Engineer: The target is a HEAT repeat-containing protein from Bryocella elongata. Its site spans helices and loops, mixing basic side chains with nonpolar patches.

Target sequence: MIAARRSGVRQRETIPCASAAGRLAKGPAAGLGAANAIARESLADGAKLNELVEALADARGLVRHRAANALKKMQREDPVVLEPFTKQILDAAAKEQDLRARWNLVEVLGHLPLKGRNRALALELLFEAMRDESAILRANAMQSLADQAILDPKLLPRMLPIVRAALEDPGAAMRARARRLLRSLQRLPSQR

Starting minibinder: MTDEELEERLSKLSKKERFAVSNMTGSIKPSLEQLKAALVVFVKEKKTDPDFDVYDYAPYDDLD

Structure prediction before any mutation:
């Protein structure tokens, strides 16, 4: 006896079109597709936010990049919204190799509450990104380290030499960012 | 779009917008064909997306 159809046993599927990952996969490869719409929806719906964070582990770099962009925008609107996902976001950033996903994820790290092991790992990731060939990734990593130093001034002795060295970076964007950050960081009390 | 048309269109963009188009390709050194595809999307998104933000493709304020 041969069954005409397989049973409905769960198997690993391609991501459904209605899921966050499925929606993020649509459209031309250059652009953000549905990322803006999903960011707005996920601010109002925790289940959609969970799906969006899970999309940071999608096999497709385009999906991960668009998910990271959406999460960055959510954090801009609600600074604490991503805090429950700090470990998951950090783990995603640690293994991410897609350039556009990386620059969004390193920006998110700058505004997360980093303590203990999460802080140590995040700092390692950010210092490594400071050596990347991408000027965007270097600039975002430097900014995120500075954002963390504003939250934790004990980072300032480590950051000031790095920002000063960036004044001589071959990238003009890095040099401009270093000048702005140096002015901001020098006004913090622990620098004295 | 021809290579010459690409160059003409890019010359009409601001420096930040040209940088954003380049970054939309996902490549550090994009080919001319990658830039053509990205420019088409850039123009469409700029015209049609009320949430369009050049910062999404040029993610810091101090672009030169």
């Amino acid at each position: 006896m041969i069954a005409a159809r397989r049973s409905g046993v769960r198997q690993r599927e391609t991501i459904p079109c209605a899921s966050a990952a499925g929606r993020l996969a649509k459209g031309p490869a250059a652009g953000l597709g549905a990322a803006n719409a999903i960011a707005r929806e996920s601010l109002a719906d925790g289940a959609k936010l969970n799906e969006l964070v899970e999309a940071l582990a999608d096999a497709r770099g385009l999906v991960r990049h668009r998910a990271a962009n959406a999460l960055k925008k959510m954090q801009r609107e609600d600074p604490v919204v991503l805090e429950p996902f700090t470990k998951q976001i950090l783990d995603a950033a640690a293994k991410e190799q897609d350039l556009r996903a990386r620059w969004n994820l390193v920006e998110v790290l700058g505004h997360l509450p980093l303590k203990g092991r999460n802080r140590a790992l995040a700092l390692e990731l950010l210092f490594e990104a400071m050596r990347d060939e991408s000027a965007i990734l270097r600039a975002n990593a430097m900014q995120s380290l500075a954002d963390q130093a504003i939250l934790d001034p004990k980072l300032l002795p480590r950051m000031l030499p790095i920002v000063r060295a960036a004044l001589e970076d071959p990238g003009a964007a890095m040099r401009a960012r270093a000048r702005r950050l140096l002015r901001s960081l020098q006004r913090l009390p622990s620098q004295r | 779009m021809t290579d010459e048309e690409l160059e003409e269109r890019l010359s009409k963009l601001s420096k930040k917008e040209r940088f954003a188009v380049s970054n939309m390709t996902g490549s550090i050194k994009p080919s001319l064909e990658q830039l053509k595809a990205a420019l088409v999307v850039f123009v469409k998104e700029k015209k049609t997306d009320p949430d369009f933000d050049v910062y999404d493709y040029a993610p810091y304020d101090d672009l030169d």

Analyst: Every structure and binding effect here is a prediction, with no measurement behind it.

Engineer: Binder Met24, in helix 2, makes a backbone hydrogen bond to target Arg100. True or false: Met24 to Phe strengthens predicted binding.

Analyst: False; predicted binding weakens. The mutant has no reliable modelled placement, so contacts cannot explain why.

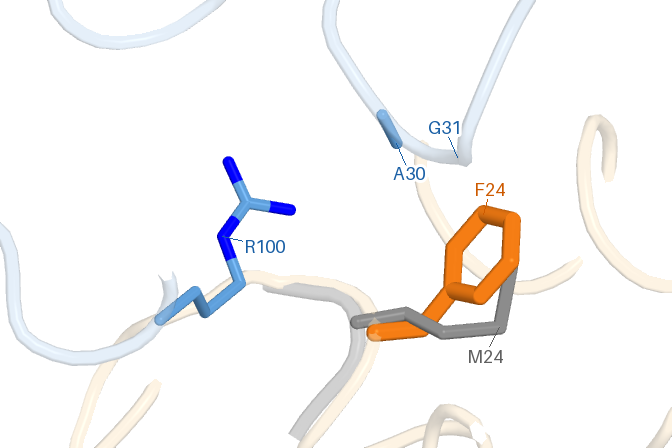
Met24 to Phe near target Ala30, Gly31 and Arg100, with the old side chain gray, the new one orange and target residues blue. Dashes in these pictures mark polar contacts in a single prediction; the text follows the consensus of the predictions, so the two can differ.

Engineer: Binder loop residue Asp49 hydrogen-bonds to target Asn36. Is Asp49 to Tyr expected to keep, gain or lose binding?

Analyst: Likely to keep it. Tyrosine only grazes target Gly33, while binder Glu45 gains contact with target Gly31. The hydrogen bond seems dispensable, but the template, our best design so far, stays unchanged.

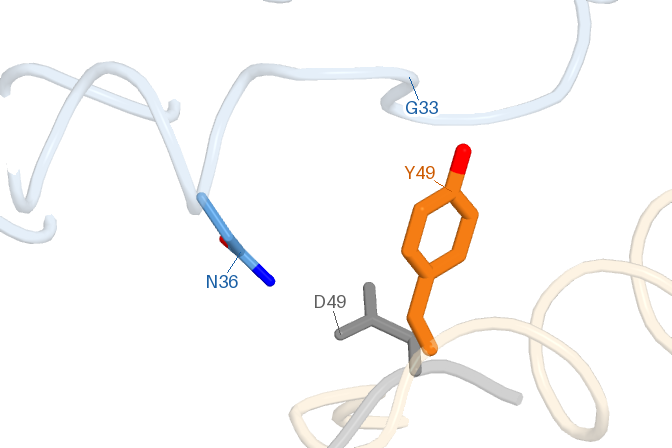
Asp49 to Tyr, with target Gly33 and Asn36.

Engineer: Binder loop residue Ile28 rests against target Glu133. True or false: Ile28 to Leu weakens predicted binding.

Analyst: False, it is predicted to bind more strongly and becomes the template. Leucine reaches target Leu99 and Ser134 as well as Glu133, and binder Tyr55 meets target Arg76. Branching farther from the backbone may fit this patch better.

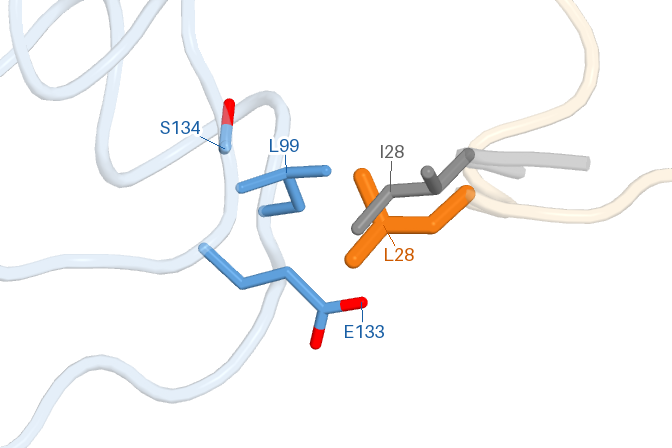
Ile28 to Leu, with target Leu99, Glu133 and Ser134.

Engineer: Binder loop residue Asp56 touches target Leu32, hydrogen-bonds to Asn69 and forms a salt bridge with Lys73. Would Asp56 to Thr make the binder better?

Analyst: Probably not; it looks far worse. Threonine only skims that area, and binder Met24 loses target Ala30. A neutral side chain presumably cannot replace a carboxylate beside the target's lysines.

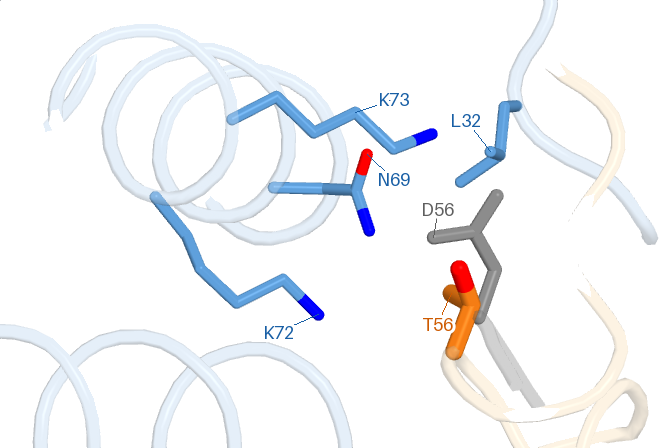
Asp56 to Thr, with target Leu32, Asn69, Lys72 and Lys73.

Engineer: Binder Phe19, in helix 2, lies against target Ile136. True or false: Phe19 to Ala strengthens predicted binding.

Analyst: True, predicted binding improves, and Ala19 joins Leu28 in the template. Alanine makes no lasting target contact. Binder Glu45 and Asp49 settle against target Gly31 and Asn36, while the contacts with target Leu99 and Arg76 go. Removing the ring may let the binder seat differently.

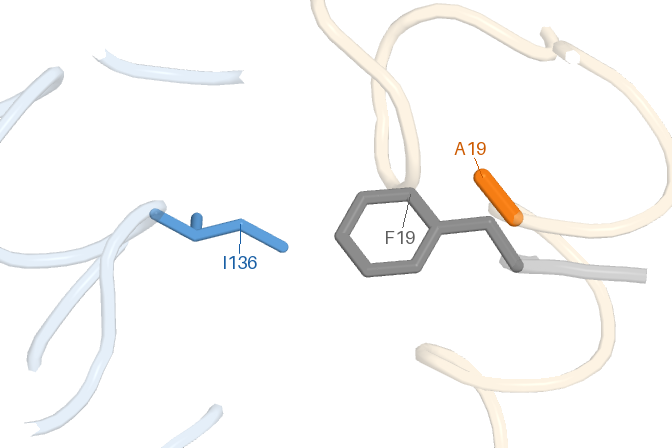
Phe19 to Ala, with target Ile136.

Engineer: Binder loop residue Tyr60 touches target Ala173. Should Tyr60 to Phe keep, gain or lose binding?

Analyst: It is expected to keep it, so the template stands. Phenylalanine touches target Ile136 and Ala173, suggesting that the ring suffices on this nonpolar patch.

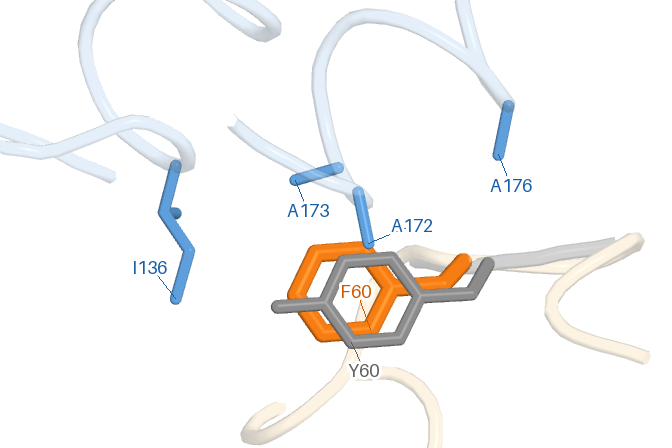
Tyr60 to Phe, with target Ile136, Ala172, Ala173 and Ala176.

Engineer: Binder loop residue Tyr57 leans on target Leu32. True or false: Tyr57 to Phe weakens predicted binding.

Analyst: False; predicted binding barely shifts, and Tyr57 stays. Phenylalanine keeps target Leu32 and adds His65, so the hydroxyl appears optional here too.

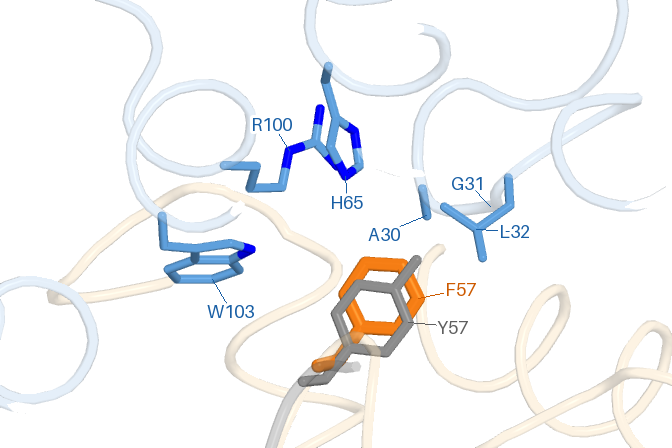
Tyr57 to Phe, with target Gly31, Leu32, His65 and Trp103.

Engineer: Binder loop residue Phe52 only brushes target Asn36. Would Phe52 to Ser improve the binder?

Analyst: Probably not; it looks far worse. Serine has no stable target contact, and binder Asp49 and Asp51 lose contacts with target Asn36. The ring may brace the loop that presents them.

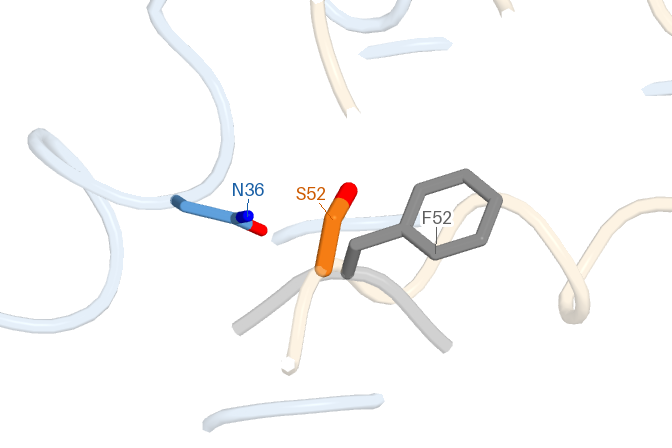
Phe52 to Ser, with target Asn36.

Engineer: Binder Ala38, in helix 3, lightly touches target Ala30. True or false: Ala38 to Phe strengthens predicted binding.

Analyst: False; predicted binding gets far weaker. No dependable bound arrangement emerges, so crowding by the ring is only a guess.

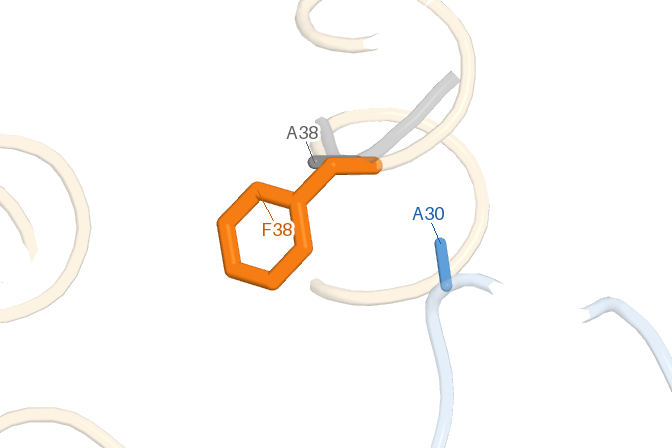
Ala38 to Phe, with target Ala30.

Engineer: Binder Glu45, in helix 3, touches target Gly31 and hydrogen-bonds to the Leu32 backbone. Is Glu45 to Arg expected to keep, gain or lose binding?

Analyst: Likely to lose a great deal. Arginine merely grazes target Leu32, Gly33 and Asn36, and binder Asp49 and Asp51 no longer nestle against Asn36. Glutamate probably accepts a hydrogen bond from a backbone NH, which arginine's side chain cannot do.

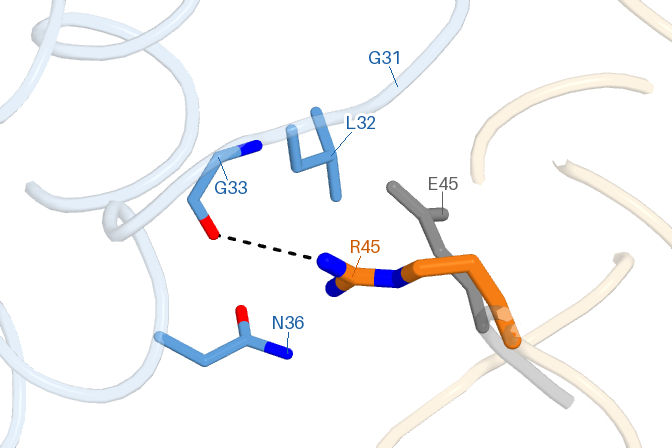
Glu45 to Arg, with target Gly31, Leu32, Gly33 and Asn36.

Engineer: Binder loop residue Asp62 has no persistent target contact in this template. True or false: Asp62 to Leu weakens predicted binding.

Analyst: False; predicted binding hardly moves, and Asp62 stays. Leucine finds no steady partner either, and contacts gained and lost elsewhere may cancel out.

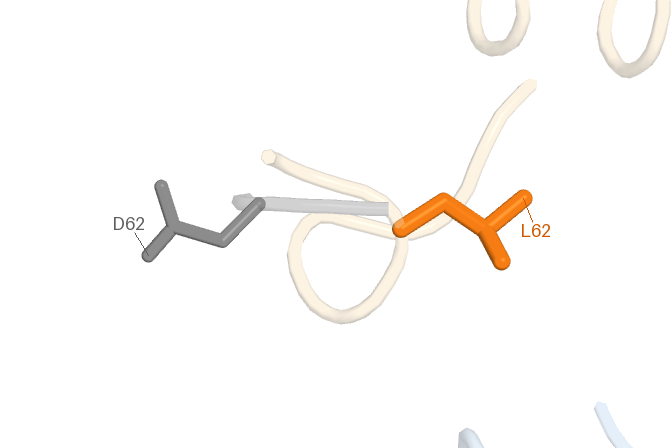
Asp62 to Leu, with the old binder laid onto the new pose and no target residue close enough to draw.

Engineer: Binder Glu33, in helix 3, also lacks a steady target partner. Would Glu33 to Ser make the binder better?

Analyst: Probably not; it looks unchanged, and the template stands. Serine likewise makes no lasting contact, so the position probably lies outside the interface.

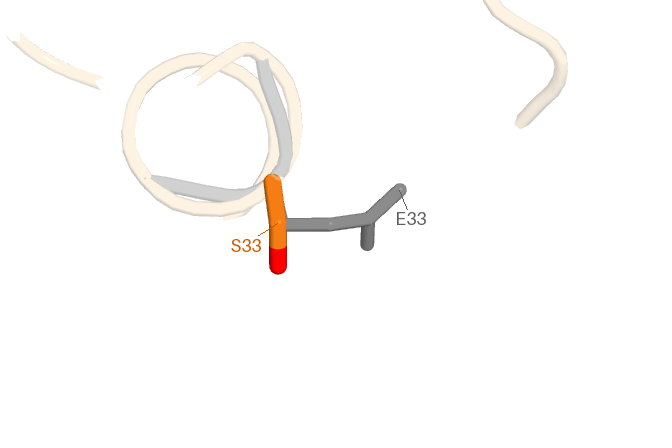
Glu33 to Ser, with no target residue close enough to draw.

Engineer: Binder loop residue Gly26 skims target Leu99 and Arg100. True or false: Gly26 to Ile strengthens predicted binding.

Analyst: False; predicted binding falls sharply. Isoleucine only brushes Arg100, whose backbone hydrogen bond with binder Met24 passes to binder Asn23. Asn23 loses target Ile136, and binder Leu28 loses target Ser134. Glycine may permit a turn that isoleucine distorts.

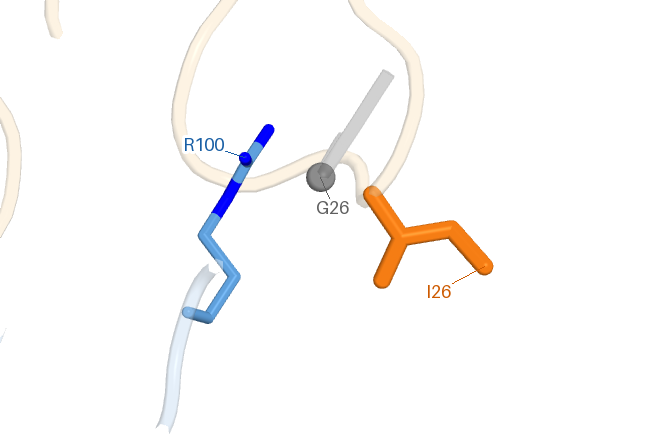
Gly26 to Ile, with target Arg100.

Engineer: In the current template, binder Met24 touches target Ala30 besides bonding to Arg100. Should Met24 to Phe keep, gain or lose binding here?

Analyst: It is predicted to lose heavily. Phenylalanine retains those contacts and adds target Gly31, so contacts don't explain the loss. Since it fares worse in both templates, methionine's flexibility may matter.

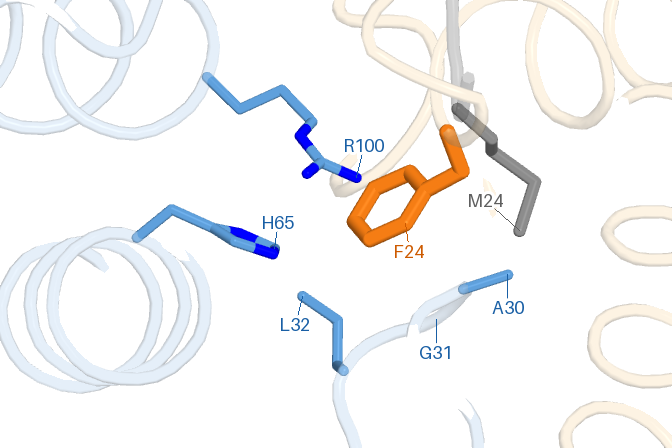
Met24 to Phe, with target Ala30, Gly31, Leu32, His65 and Arg100.

Engineer: Binder Lys16, in helix 2, makes no sustained target contact. True or false: Lys16 to Arg weakens predicted binding.

Analyst: False, predicted binding becomes far stronger, and this mutant becomes the template. Arginine has no steady target partner either, but binder Leu28 regains target Leu99, Glu45 bonds to the target's Gly33 backbone, and binder Asp51 adds a backbone hydrogen bond to target Asn36. The effect seems indirect, and its cause is unclear.

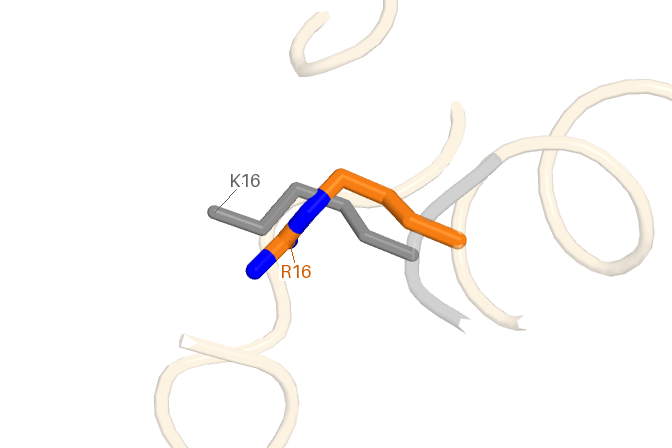
Lys16 to Arg, with no target residue close enough to draw.

Engineer: Binder loop residue Asp61 rests on target Ala176 and Arg177, with salt bridges to Arg177 and Arg180. Would Asp61 to Thr improve the binder?

Analyst: Probably not; it looks far worse. Threonine makes only a hydrogen bond to Arg180, and binder Glu45, Asp56 and Tyr57 lose hydrogen bonds elsewhere. Charge pairing with these arginines probably anchors the binder's tail.

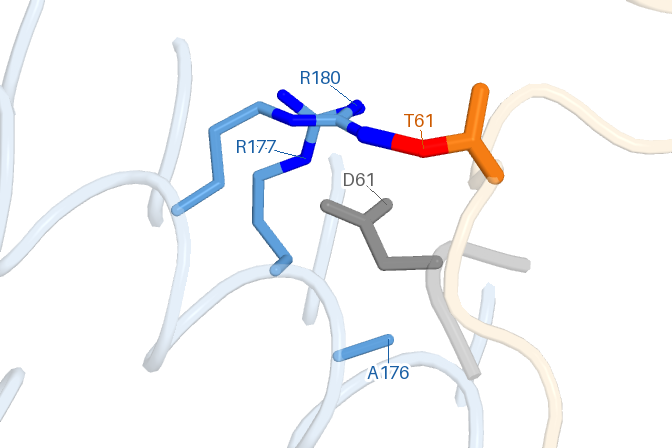
Asp61 to Thr, with target Ala176, Arg177 and Arg180.

Engineer: Which design is best overall?

Analyst: The one combining Ile28 to Leu, Phe19 to Ala and Lys16 to Arg. It is predicted to bind far better than the start, with a confidently modelled interface.

Final sequence: MTDEELEERLSKLSKRERAAVSNMTGSLKPSLEQLKAALVVFVKEKKTDPDFDVYDYAPYDDLD

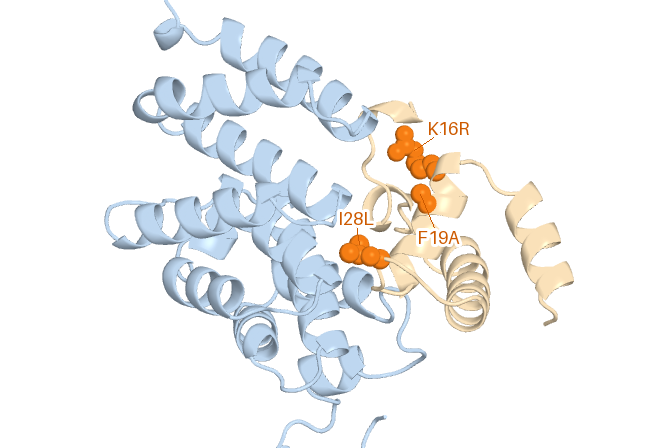
The final complex, with the target pale blue, the binder pale orange and side chains that differ from the start as orange spheres.

Engineer: What does this target want from a binder?

Analyst: The predictions favor acidic anchors on the binder: Glu45 at the backbone of target Leu32 and Gly33, Asp56 beside target Lys72 and Lys73, and Asp61 beside target Arg177 and Arg180. For packing, they favor binder Leu28 against target Leu99, Glu133 and Ser134, and accept either tyrosine or phenylalanine at binder positions 57 and 60. They also favor binder Arg16, Ala19 and Phe52, apparently for indirect reasons.

On the binder, they argue against neutralizing or reversing those acidic anchors, replacing Phe52 with serine, putting phenylalanine in place of Met24, or adding bulk at Gly26 or Ala38.